The target is phosphoglycolate phosphatase from Roseovarius indicus.

Target sequence: MPITDPLPGLPVLAFDFDGVIADSLGLCTAACRTVAADMGWPGMLPDNPFGELEPVTFEALAETCGLDPHAFAAGVTDHVATTDQCAPLVLGMDHLLGTLSTHAQIHILSASASTVIRRFLDHHGLTPHVTEIHGRDHAGSKTEKLKAILKSHDLRAMIGDATSDMTAAIAAGVPSVGVAWGWQSEDRLTAHGASIVAHSPEELSDHLHRLLQPTR

Starting nanobody, numbered sequentially along the chain: QVQLVESGGGLVQAGGSLRLSCAASGFTLTILNSHWYRQAPGKEREWVAAIIYVDDDTHYADSVKGRFTISRDNAKNTVYLQMNSLKPEDTAVYYCNVRSISPEFYWYSYWGQGTQVTVSS

Predicted complex (target, then binder):
Amino acid sequence: MPITDPLPGLPVLAFDFDGVIADSLGLCTAACRTVAADMGWPGMLPDNPFGELEPVTFEALAETCGLDPHAFAAGVTDHVATTDQCAPLVLGMDHLLGTLSTHAQIHILSASASTVIRRFLDHHGLTPHVTEIHGRDHAGSKTEKLKAILKSHDLRAMIGDATSDMTAAIAAGVPSVGVAWGWQSEDRLTAHGASIVAHSPEELSDHLHRLLQPTR
Amino acid sequence: QVQLVESGGGLVQAGGSLRLSCAASGFTLTILNSHWYRQAPGKEREWVAAIIYVDDDTHYADSVKGRFTISRDNAKNTVYLQMNSLKPEDTAVYYCNVRSISPEFYWYSYWGQGTQVTVSS
């Protein structure tokens, strides 16, 4: 006797934003350099100041520079939110999100402000593909947000480029899918429990479509 | 083949207790989480409880919190729902759901056939 799936709606895939969908490292690093200079820091941040950082936050970066974490994070967040520049789209993610959105609800879970994410999606024509945005301005940890989705939806994966995405997925009891093109390395993602790591949006698409297929 | 069999339902008076079981057979995949759902006639399905296998963290719908307890016995591949202080509004068919993933990254979501719980006033 077949049992119809009692969960409402399409399955949910949860995506991190920066480094997964948005090629935002350059924009975020430039913002961090500007704010650090404005605060009197005499150094120069590398092209990827986040690669070895744990946690991957502006506050943690400020601590490595001896800067006030709250002032730095607020300054960077404001700089990114008020700039006219929009991060490039990761090549291939528009096609991936377009095809996935016909079979899944796409939720974005990010430390970025929801307004920044919405502006990006509008700019790149991606807004119709995204069901929900859970940005910096929404309460709760990434783990708490994933668990909330799991209670009311058929949540199937968390896709991310940082170790915190992997650990949050594991704690929520869903597959942790890493991407190798983002801010942190494949080796770090694997060490923090990535279930699988994709090396291109095409490879990611293959993995996610398998997750979306009906039970055999 | 994997099968899930719910048991332990029945007719009980308000204020009574029942213990539902969901036994898995033929199961070889790593389980990520398990859930109980319920559906009353003419109503949409309702999530009841979840257990996350990595740390046995448990979660409940507000309507059952404090009255129901989800648990598991890994050795028996069995998930339980202890239902106390039952109310007529708990009357429903109860379904267990087990979610897992294969090493080849295929998603598996298994459902039992359901067990009827009827709470008379």

All structures and changes in binding described here are computed predictions, not laboratory measurements.

What happens when the binder's CDR3 loop takes F105L and W107Y? Phe105 lies against the target's Pro175, Val177, Ile196, His207 and Leu211, and Trp107 against its Arg156, Pro175 and Leu211. The pair is predicted to destabilize the complex. The design cannot be placed reliably on the target. Shrinking both aromatic residues may leave this largely nonpolar patch underfilled, though either substitution could be responsible.

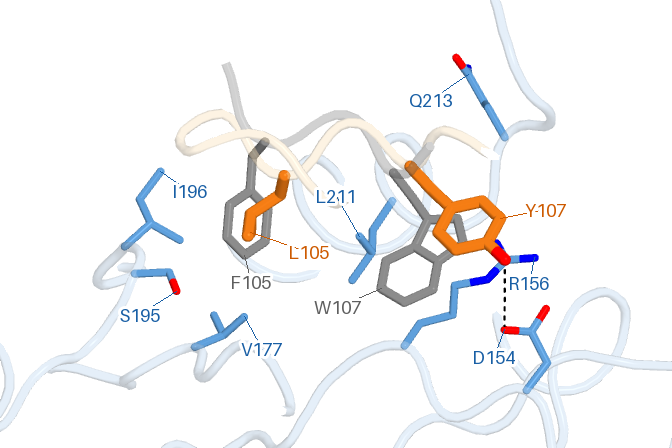
F105L and W107Y, with old side chains in gray, new ones in orange, and target residues including Arg156, Val177, Ile196 and Leu211 in blue. Each close-up shows one of several predicted models, with close polar atoms joined by dashes; the description keeps to bonds found in a majority of the models.

How does the binder respond to N33S with F105Q? Asn33 in CDR1 hydrogen-bonds to the backbone of the target's Gly173, while Phe105 covers the patch around its Val177 and Ile196. Predicted binding is greatly reduced, and no dependable binding mode emerges. Serine may be too short to reach the backbone, and glutamine's polar amide is probably a poor match for a hydrocarbon surface.

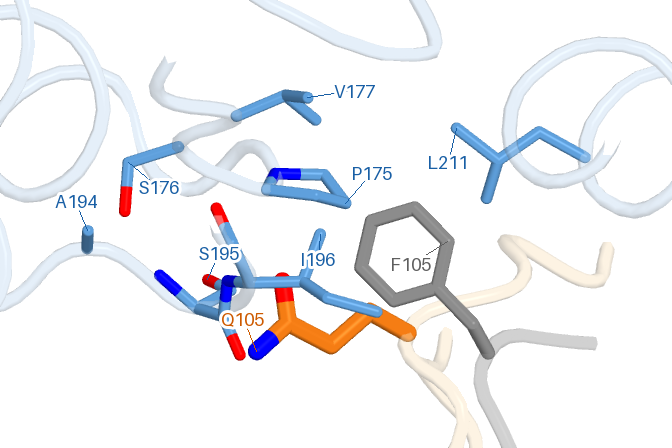
F105Q overlaid on the parent's pose, near the target's Pro175, Val177, Ile196 and Leu211.

What if F105L is paired with D57G? Asp57 in CDR2 forms a salt bridge with the target's Lys147, well away from the nonpolar contacts of Phe105. The combination is computed to be unfavorable, and the binder's position is uncertain. Glycine cannot supply a charge partner for lysine. Both designs containing F105L also fall behind, which suggests that leucine does not replace the ring well.

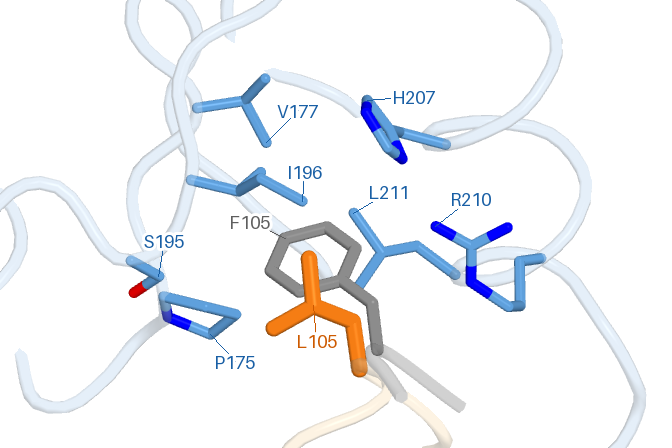
F105L among the target's Pro175, Val177, Ile196, His207 and Leu211.

What do V54I and I101T do together? Val54 in CDR2 touches the target's Ile170, and Ile101 in CDR3 touches its Pro175 and Leu211. The predicted effect is strongly negative, with no trustworthy arrangement of the chains. The extra carbon at 54 might crowd the contact, or threonine might be too small and polar for the surface beside 101.

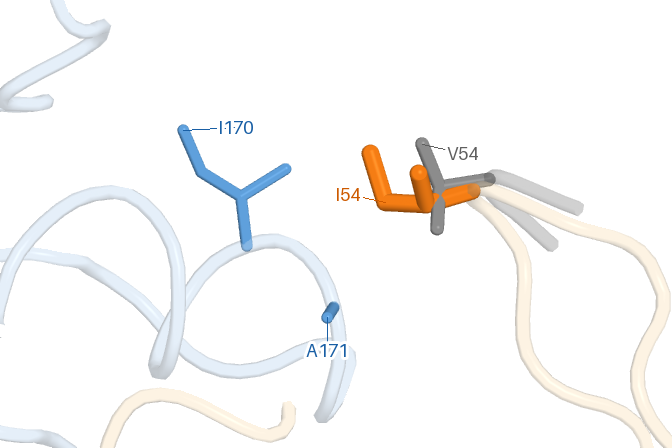
V54I overlaid on the parent's pose, beside the target's Ile170 and Ala171.

How does W107Y fare alongside Y53F? Tyr53 in CDR2 has no consistent contact with the target, whereas Trp107 rests against the target's Arg156, Pro175 and Leu211. Predicted binding is greatly improved, and this design becomes the parent sequence.

Tyr107 keeps those neighbors and adds a hydrogen bond to the target's Asp154, while Phe53 stays off the interface. The binder's Arg99 trades its salt bridge with Asp154 for a hydrogen bond to the target's Leu150 backbone. The binder's Tyr37 and His59 gain hydrogen bonds to the target's Lys151 backbone and Lys147, respectively. A slimmer ring at 107 may let the chains settle together better, although Y53F could contribute indirectly. The earlier loss with W107Y therefore seems more likely to reflect its partner, F105L.

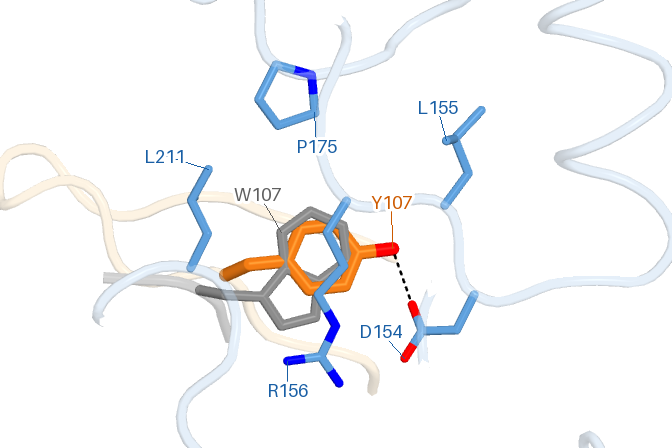
W107Y with the target's Asp154, Leu155, Arg156, Pro175 and Leu211.

What follows from adding N33R and I52L to this parent? The binder's Asn33 bonds to the target's Gly173 backbone, and Ile52 in CDR2 touches the target's Ala172. These substitutions are predicted to destabilize the complex severely, leaving its geometry unresolved. Arginine may be too long for a site so close to the target's backbone. With serine also appearing in a losing design, asparagine's reach may matter, though neither replacement is tested alone.

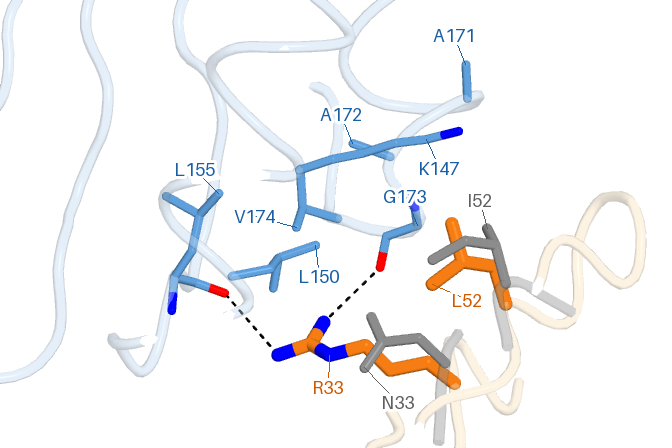
N33R and I52L near the target's Leu150, Ala171, Ala172 and Gly173.

What is the effect of Y106F and S109K in CDR3? Tyr106 contacts the target's Arg210, Gln213 and Arg216, while Ser109 has no lasting partner in the parent. The predicted effect is negative. Phe106 loses the Arg216 contact. Lys109 forms salt bridges with the target's Asp5 and Asp154 but also approaches its positive Arg156, and the binder's Tyr37 and Arg99 lose hydrogen bonds to the target's backbone. Repulsion and those lost bonds may outweigh the new ion pairs.

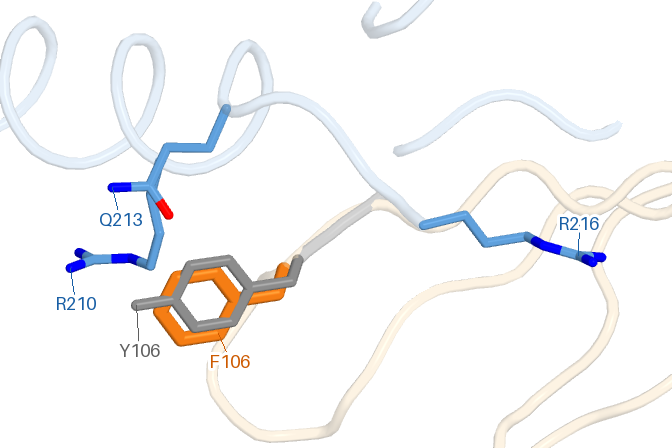
Y106F beside the target's Arg210, Gln213 and Arg216.

How do I101L and F105Y change things? In the parent, the binder's Ile101 touches the target's Pro175, and Phe105 sits against the target's Val177, Ser195, Ile196 and Leu211. The result is computed to be unfavorable. Leu101 still reaches Pro175. Tyr105 hydrogen-bonds to the Ser195 backbone but leaves Val177 and Leu211, so its hydroxyl appears to draw the ring away from useful nonpolar packing.

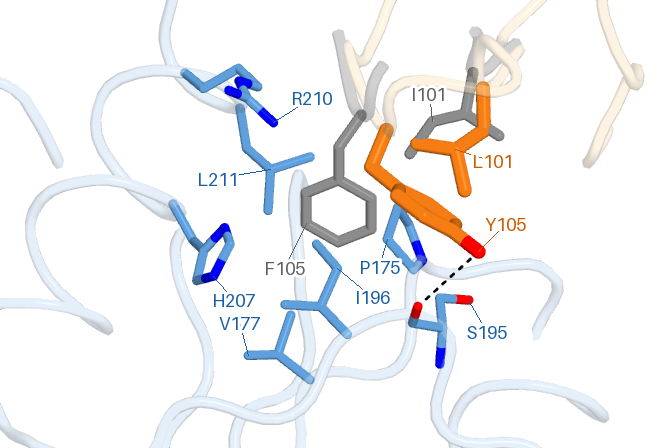
I101L and F105Y among the target's Pro175, Val177, Ser195, Ile196 and Leu211.

What about I52L with H59F, both in CDR2? Ile52 meets the target's Ala172, and His59 both leans on and hydrogen-bonds to its Lys147. Predicted binding is reduced. Leu52 and Phe59 keep the same neighbors, but phenylalanine cannot make the hydrogen bond, and the binder's Arg99 loses its bond to the target's Leu150 backbone. Those polar losses are a plausible cause, although I52L, now present in two losing designs, could also be responsible.

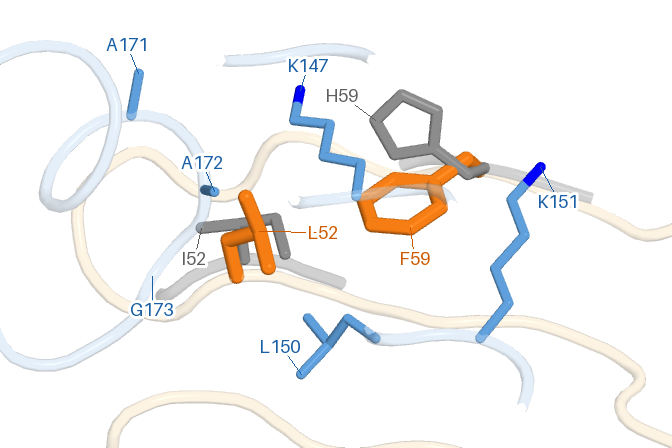
I52L and H59F near the target's Lys147, Lys151 and Ala172.

What happens when I101L is combined with Y107F? The binder's Ile101 touches the target's Pro175. Tyr107 lies against the target's Arg156, Pro175 and Leu211 and hydrogen-bonds to its Asp154. Predicted binding is essentially unchanged, so the parent sequence stays. Both new residues preserve the packing, but the Asp154 bond disappears, as do hydrogen bonds from the binder's Tyr37, His59 and Arg99. The ring at 107 thus seems more important than its hydroxyl. Leu101 appears tolerable, which points toward F105Y in the earlier pairing.

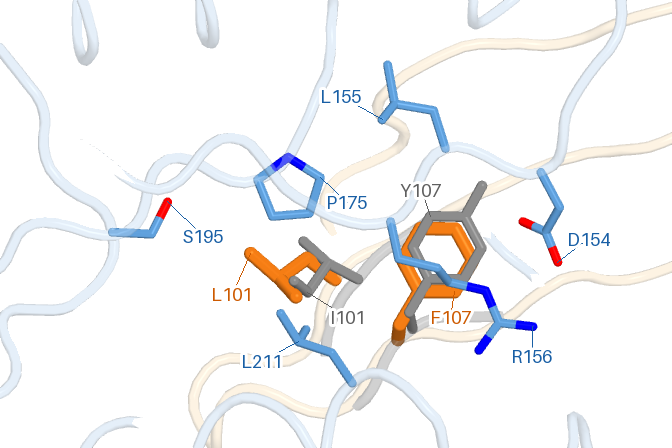
I101L and Y107F with the target's Asp154, Arg156, Pro175 and Leu211.

Where do D57S and Y108K lead? The binder's Asp57 pairs with the target's Lys147, and Tyr108 in CDR3 lies along the target's Thr215 and Arg216. They are computed to be highly unfavorable. Ser57 only grazes Lys147, and Lys108 scarcely reaches Thr215. The lost salt bridge is a likely cost, in keeping with the D57G design, and a positive charge may also be unwelcome near the target's arginine-bearing tail.

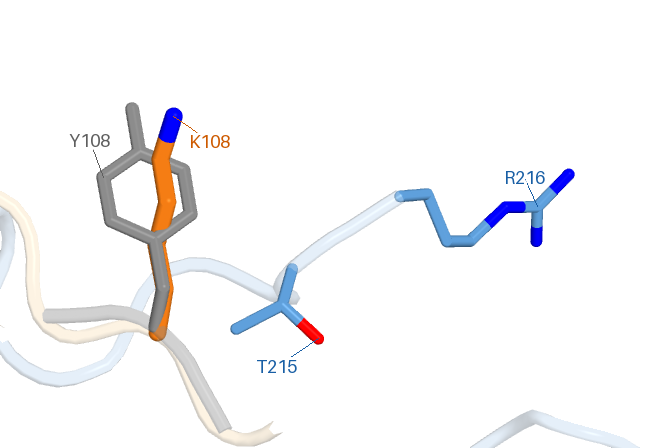
Y108K beside the target's Thr215 and Arg216.

How does the complex respond to F105G and Y106K? The binder's Phe105 covers the target's Val177, Ser195, Ile196 and Leu211, and Tyr106 meets its Arg210, Gln213 and Arg216. Predicted binding is sharply reduced. Gly105 retains only a faint contact with Leu211, and Lys106 finds no regular partner. Removing both rings probably strips this part of the loop of its hold, while lysine offers little to a surface lined with arginines.

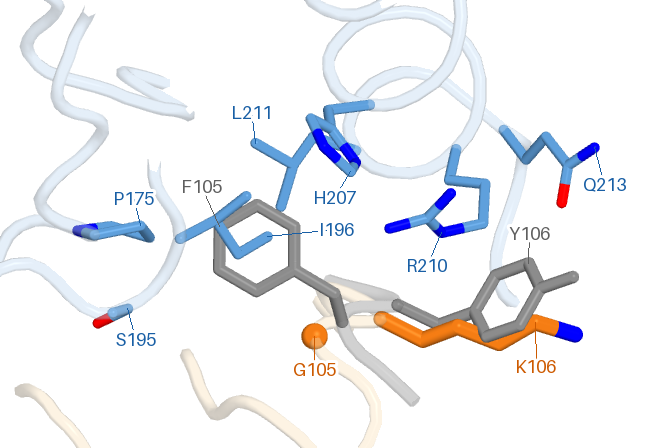
F105G and Y106K near the target's Ile196, Arg210, Leu211 and Gln213.

What comes of D57E with Y107M? The binder's Asp57 makes the salt bridge to the target's Lys147, and Tyr107 engages the target's Asp154, Arg156, Pro175 and Leu211. The pair is predicted to destabilize the complex substantially, and the binder has no well-defined position. Glutamate keeps the charge but may be too long, while flexible methionine lacks the flat face that tyrosine and phenylalanine share. Either could explain the loss.

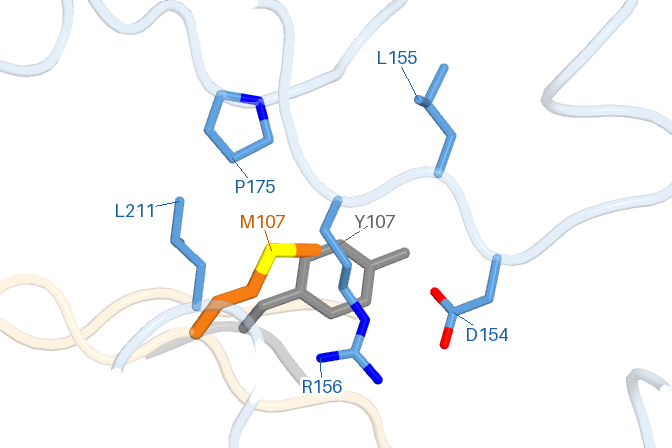
Y107M with the target's Asp154, Arg156, Pro175 and Leu211.

What if F105Y is accompanied by S109D? The binder's Phe105 occupies its patch around the target's Val177, Ile196 and Leu211, and Ser109 makes no persistent contact. Here the predicted effect is negative. Tyr105 again gains a bond to the target's Ser195 backbone while losing Val177 and Leu211. Asp109 sits close to the target's Asp154, so repulsion between like charges may add to the cost.

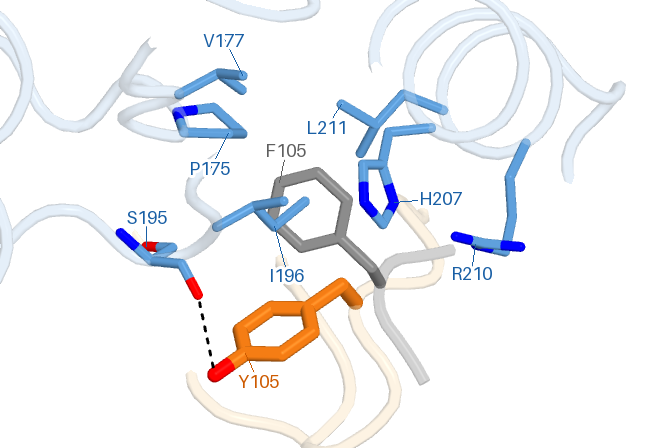
F105Y among the target's Pro175, Val177, Ser195, Ile196 and Leu211.

What do L29S and Y108S bring? Leu29 in CDR1 does not regularly touch the target, while the binder's Tyr108 contacts the target's Thr215 and Arg216. Together they are predicted to stabilize the complex, and both pass into the new parent sequence.

Ser29 remains off the interface, and Ser108 keeps only the Thr215 contact. The binder's Ser109 gains a backbone hydrogen bond to Thr215, while His59 loses its bond to the target's Lys147. The same backbone bond appears in the losing Y108K design, so the contacts do not readily explain this gain. They do suggest that the ring at 108 is dispensable.

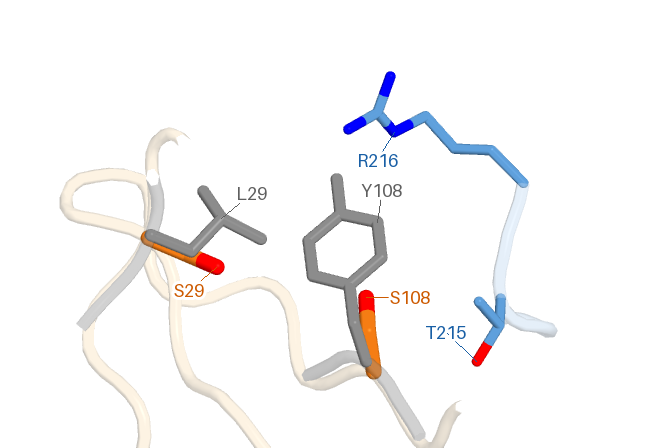
L29S and Y108S, with the target's Thr215 and Arg216.

How do L32A and H35D affect CDR1? The binder's Leu32 rests on the target's Pro175, and His35 on its Leu150. Predicted binding is much reduced, and the docking becomes unreliable. Alanine may be too short to cover the proline, and aspartate would put a charge against a nonpolar leucine, where shedding its water is likely to be costly.

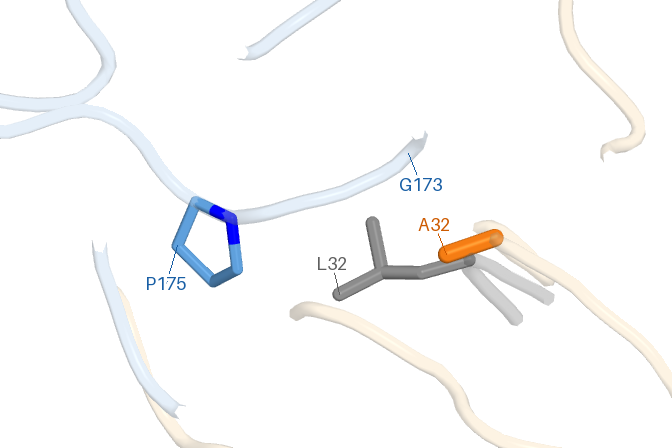
L32A beside the target's Gly173 and Pro175.

What is the result of S109L and Y110S in CDR3? Ser109 hydrogen-bonds through its backbone to the target's Thr215, which Tyr110 also touches. The change is computed to be favorable, and this design takes over as the parent sequence.

Both positions give up Thr215, with Leu109 now lying against the target's Asp154 and Ser110 making no sustained contact. The binder's framework residues Tyr37 and Arg45 gain packing against the target's Lys151 and Leu7, respectively, and His59 regains its bond to the target's Lys147. Leucine may suit 109 because it adds contact without the charge conflicts of lysine or aspartate, though Y110S may share the credit.

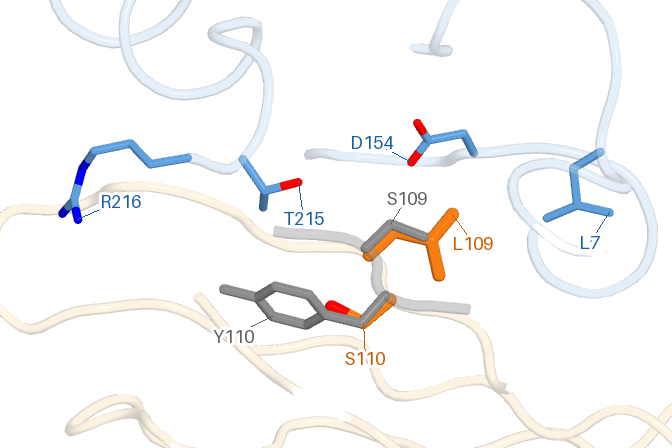
S109L and Y110S with the target's Leu7, Asp154, Thr215 and Arg216.

What happens with F105I and Y107D? The binder's Phe105 contacts the target's Val177, Ser195, Ile196 and Leu211. Tyr107 rests against the target's Arg156, Pro175 and Leu211 and hydrogen-bonds to its Asp154 and the Leu155 backbone. The predicted effect is strongly negative, with no reliable model of the complex. Branched isoleucine probably cannot mimic a flat ring, and aspartate would bring a negative charge near Asp154 while giving up nonpolar surface.

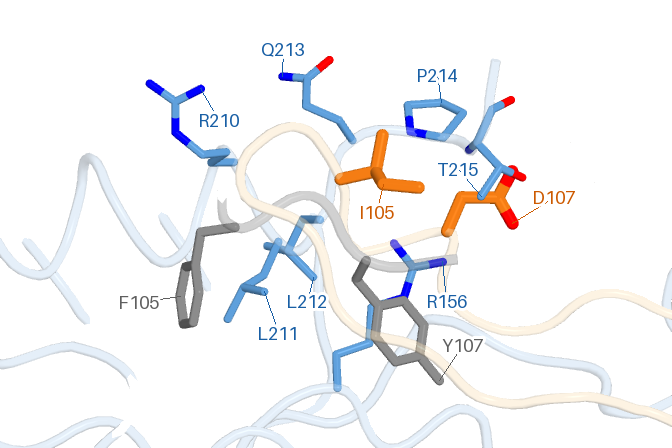
F105I and Y107D overlaid on the parent's pose, near the target's Arg156, Arg210 and Leu211.

The best design overall carries L29S, Y53F, W107Y, Y108S, S109L and Y110S. Its predicted binding is greatly improved over the start, and its interface is modelled with confidence.

Final sequence: QVQLVESGGGLVQAGGSLRLSCAASGFTSTILNSHWYRQAPGKEREWVAAIIFVDDDTHYADSVKGRFTISRDNAKNTVYLQMNSLKPEDTAVYYCNVRSISPEFYYSLSWGQGTQVTVSS

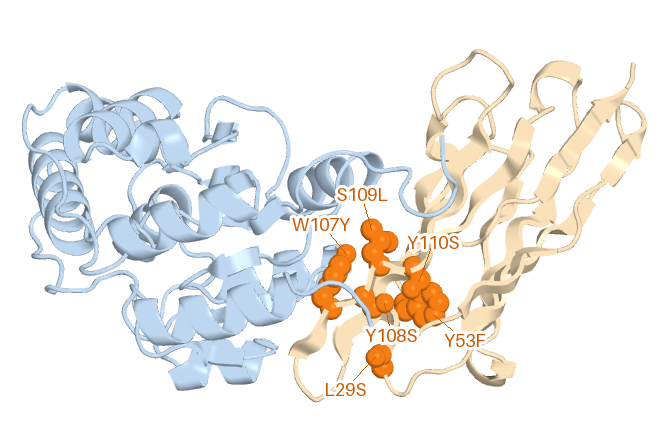
The whole final complex, with the target in pale blue, the binder in pale orange and side chains that differ from the start as orange spheres.

For this target, the predictions chiefly favor two aromatic rings in CDR3. Phenylalanine at binder position 105 covers the target's Val177, Ile196 and Leu211, and every design replacing it falls behind. Position 107 suits tyrosine, or apparently phenylalanine, against the target's Arg156, Pro175 and Leu211. Nearby, the predictions favor keeping Tyr106 beside the target's Arg210, with uncharged leucine at 109 and small serines at 108 and 110.

Elsewhere they favor retaining the binder's Asp57 and His59 as polar partners for the target's Lys147, Asn33 for its Gly173 backbone, and Leu32, His35, Ile52 and Val54 for close packing. The binder's Arg99 bonds to the target's backbone, and framework residues Tyr37, Arg45, Trp47 and Trp111 cover the target's Pro6, Leu7 and Lys151, although these positions are never varied.

Since substitutions always come in pairs, each individual preference is an inference. Taken together, the predictions argue against losing either key ring, altering Asp57, placing a charge at 109, or trading nonpolar packing at 105 for an extra hydrogen bond.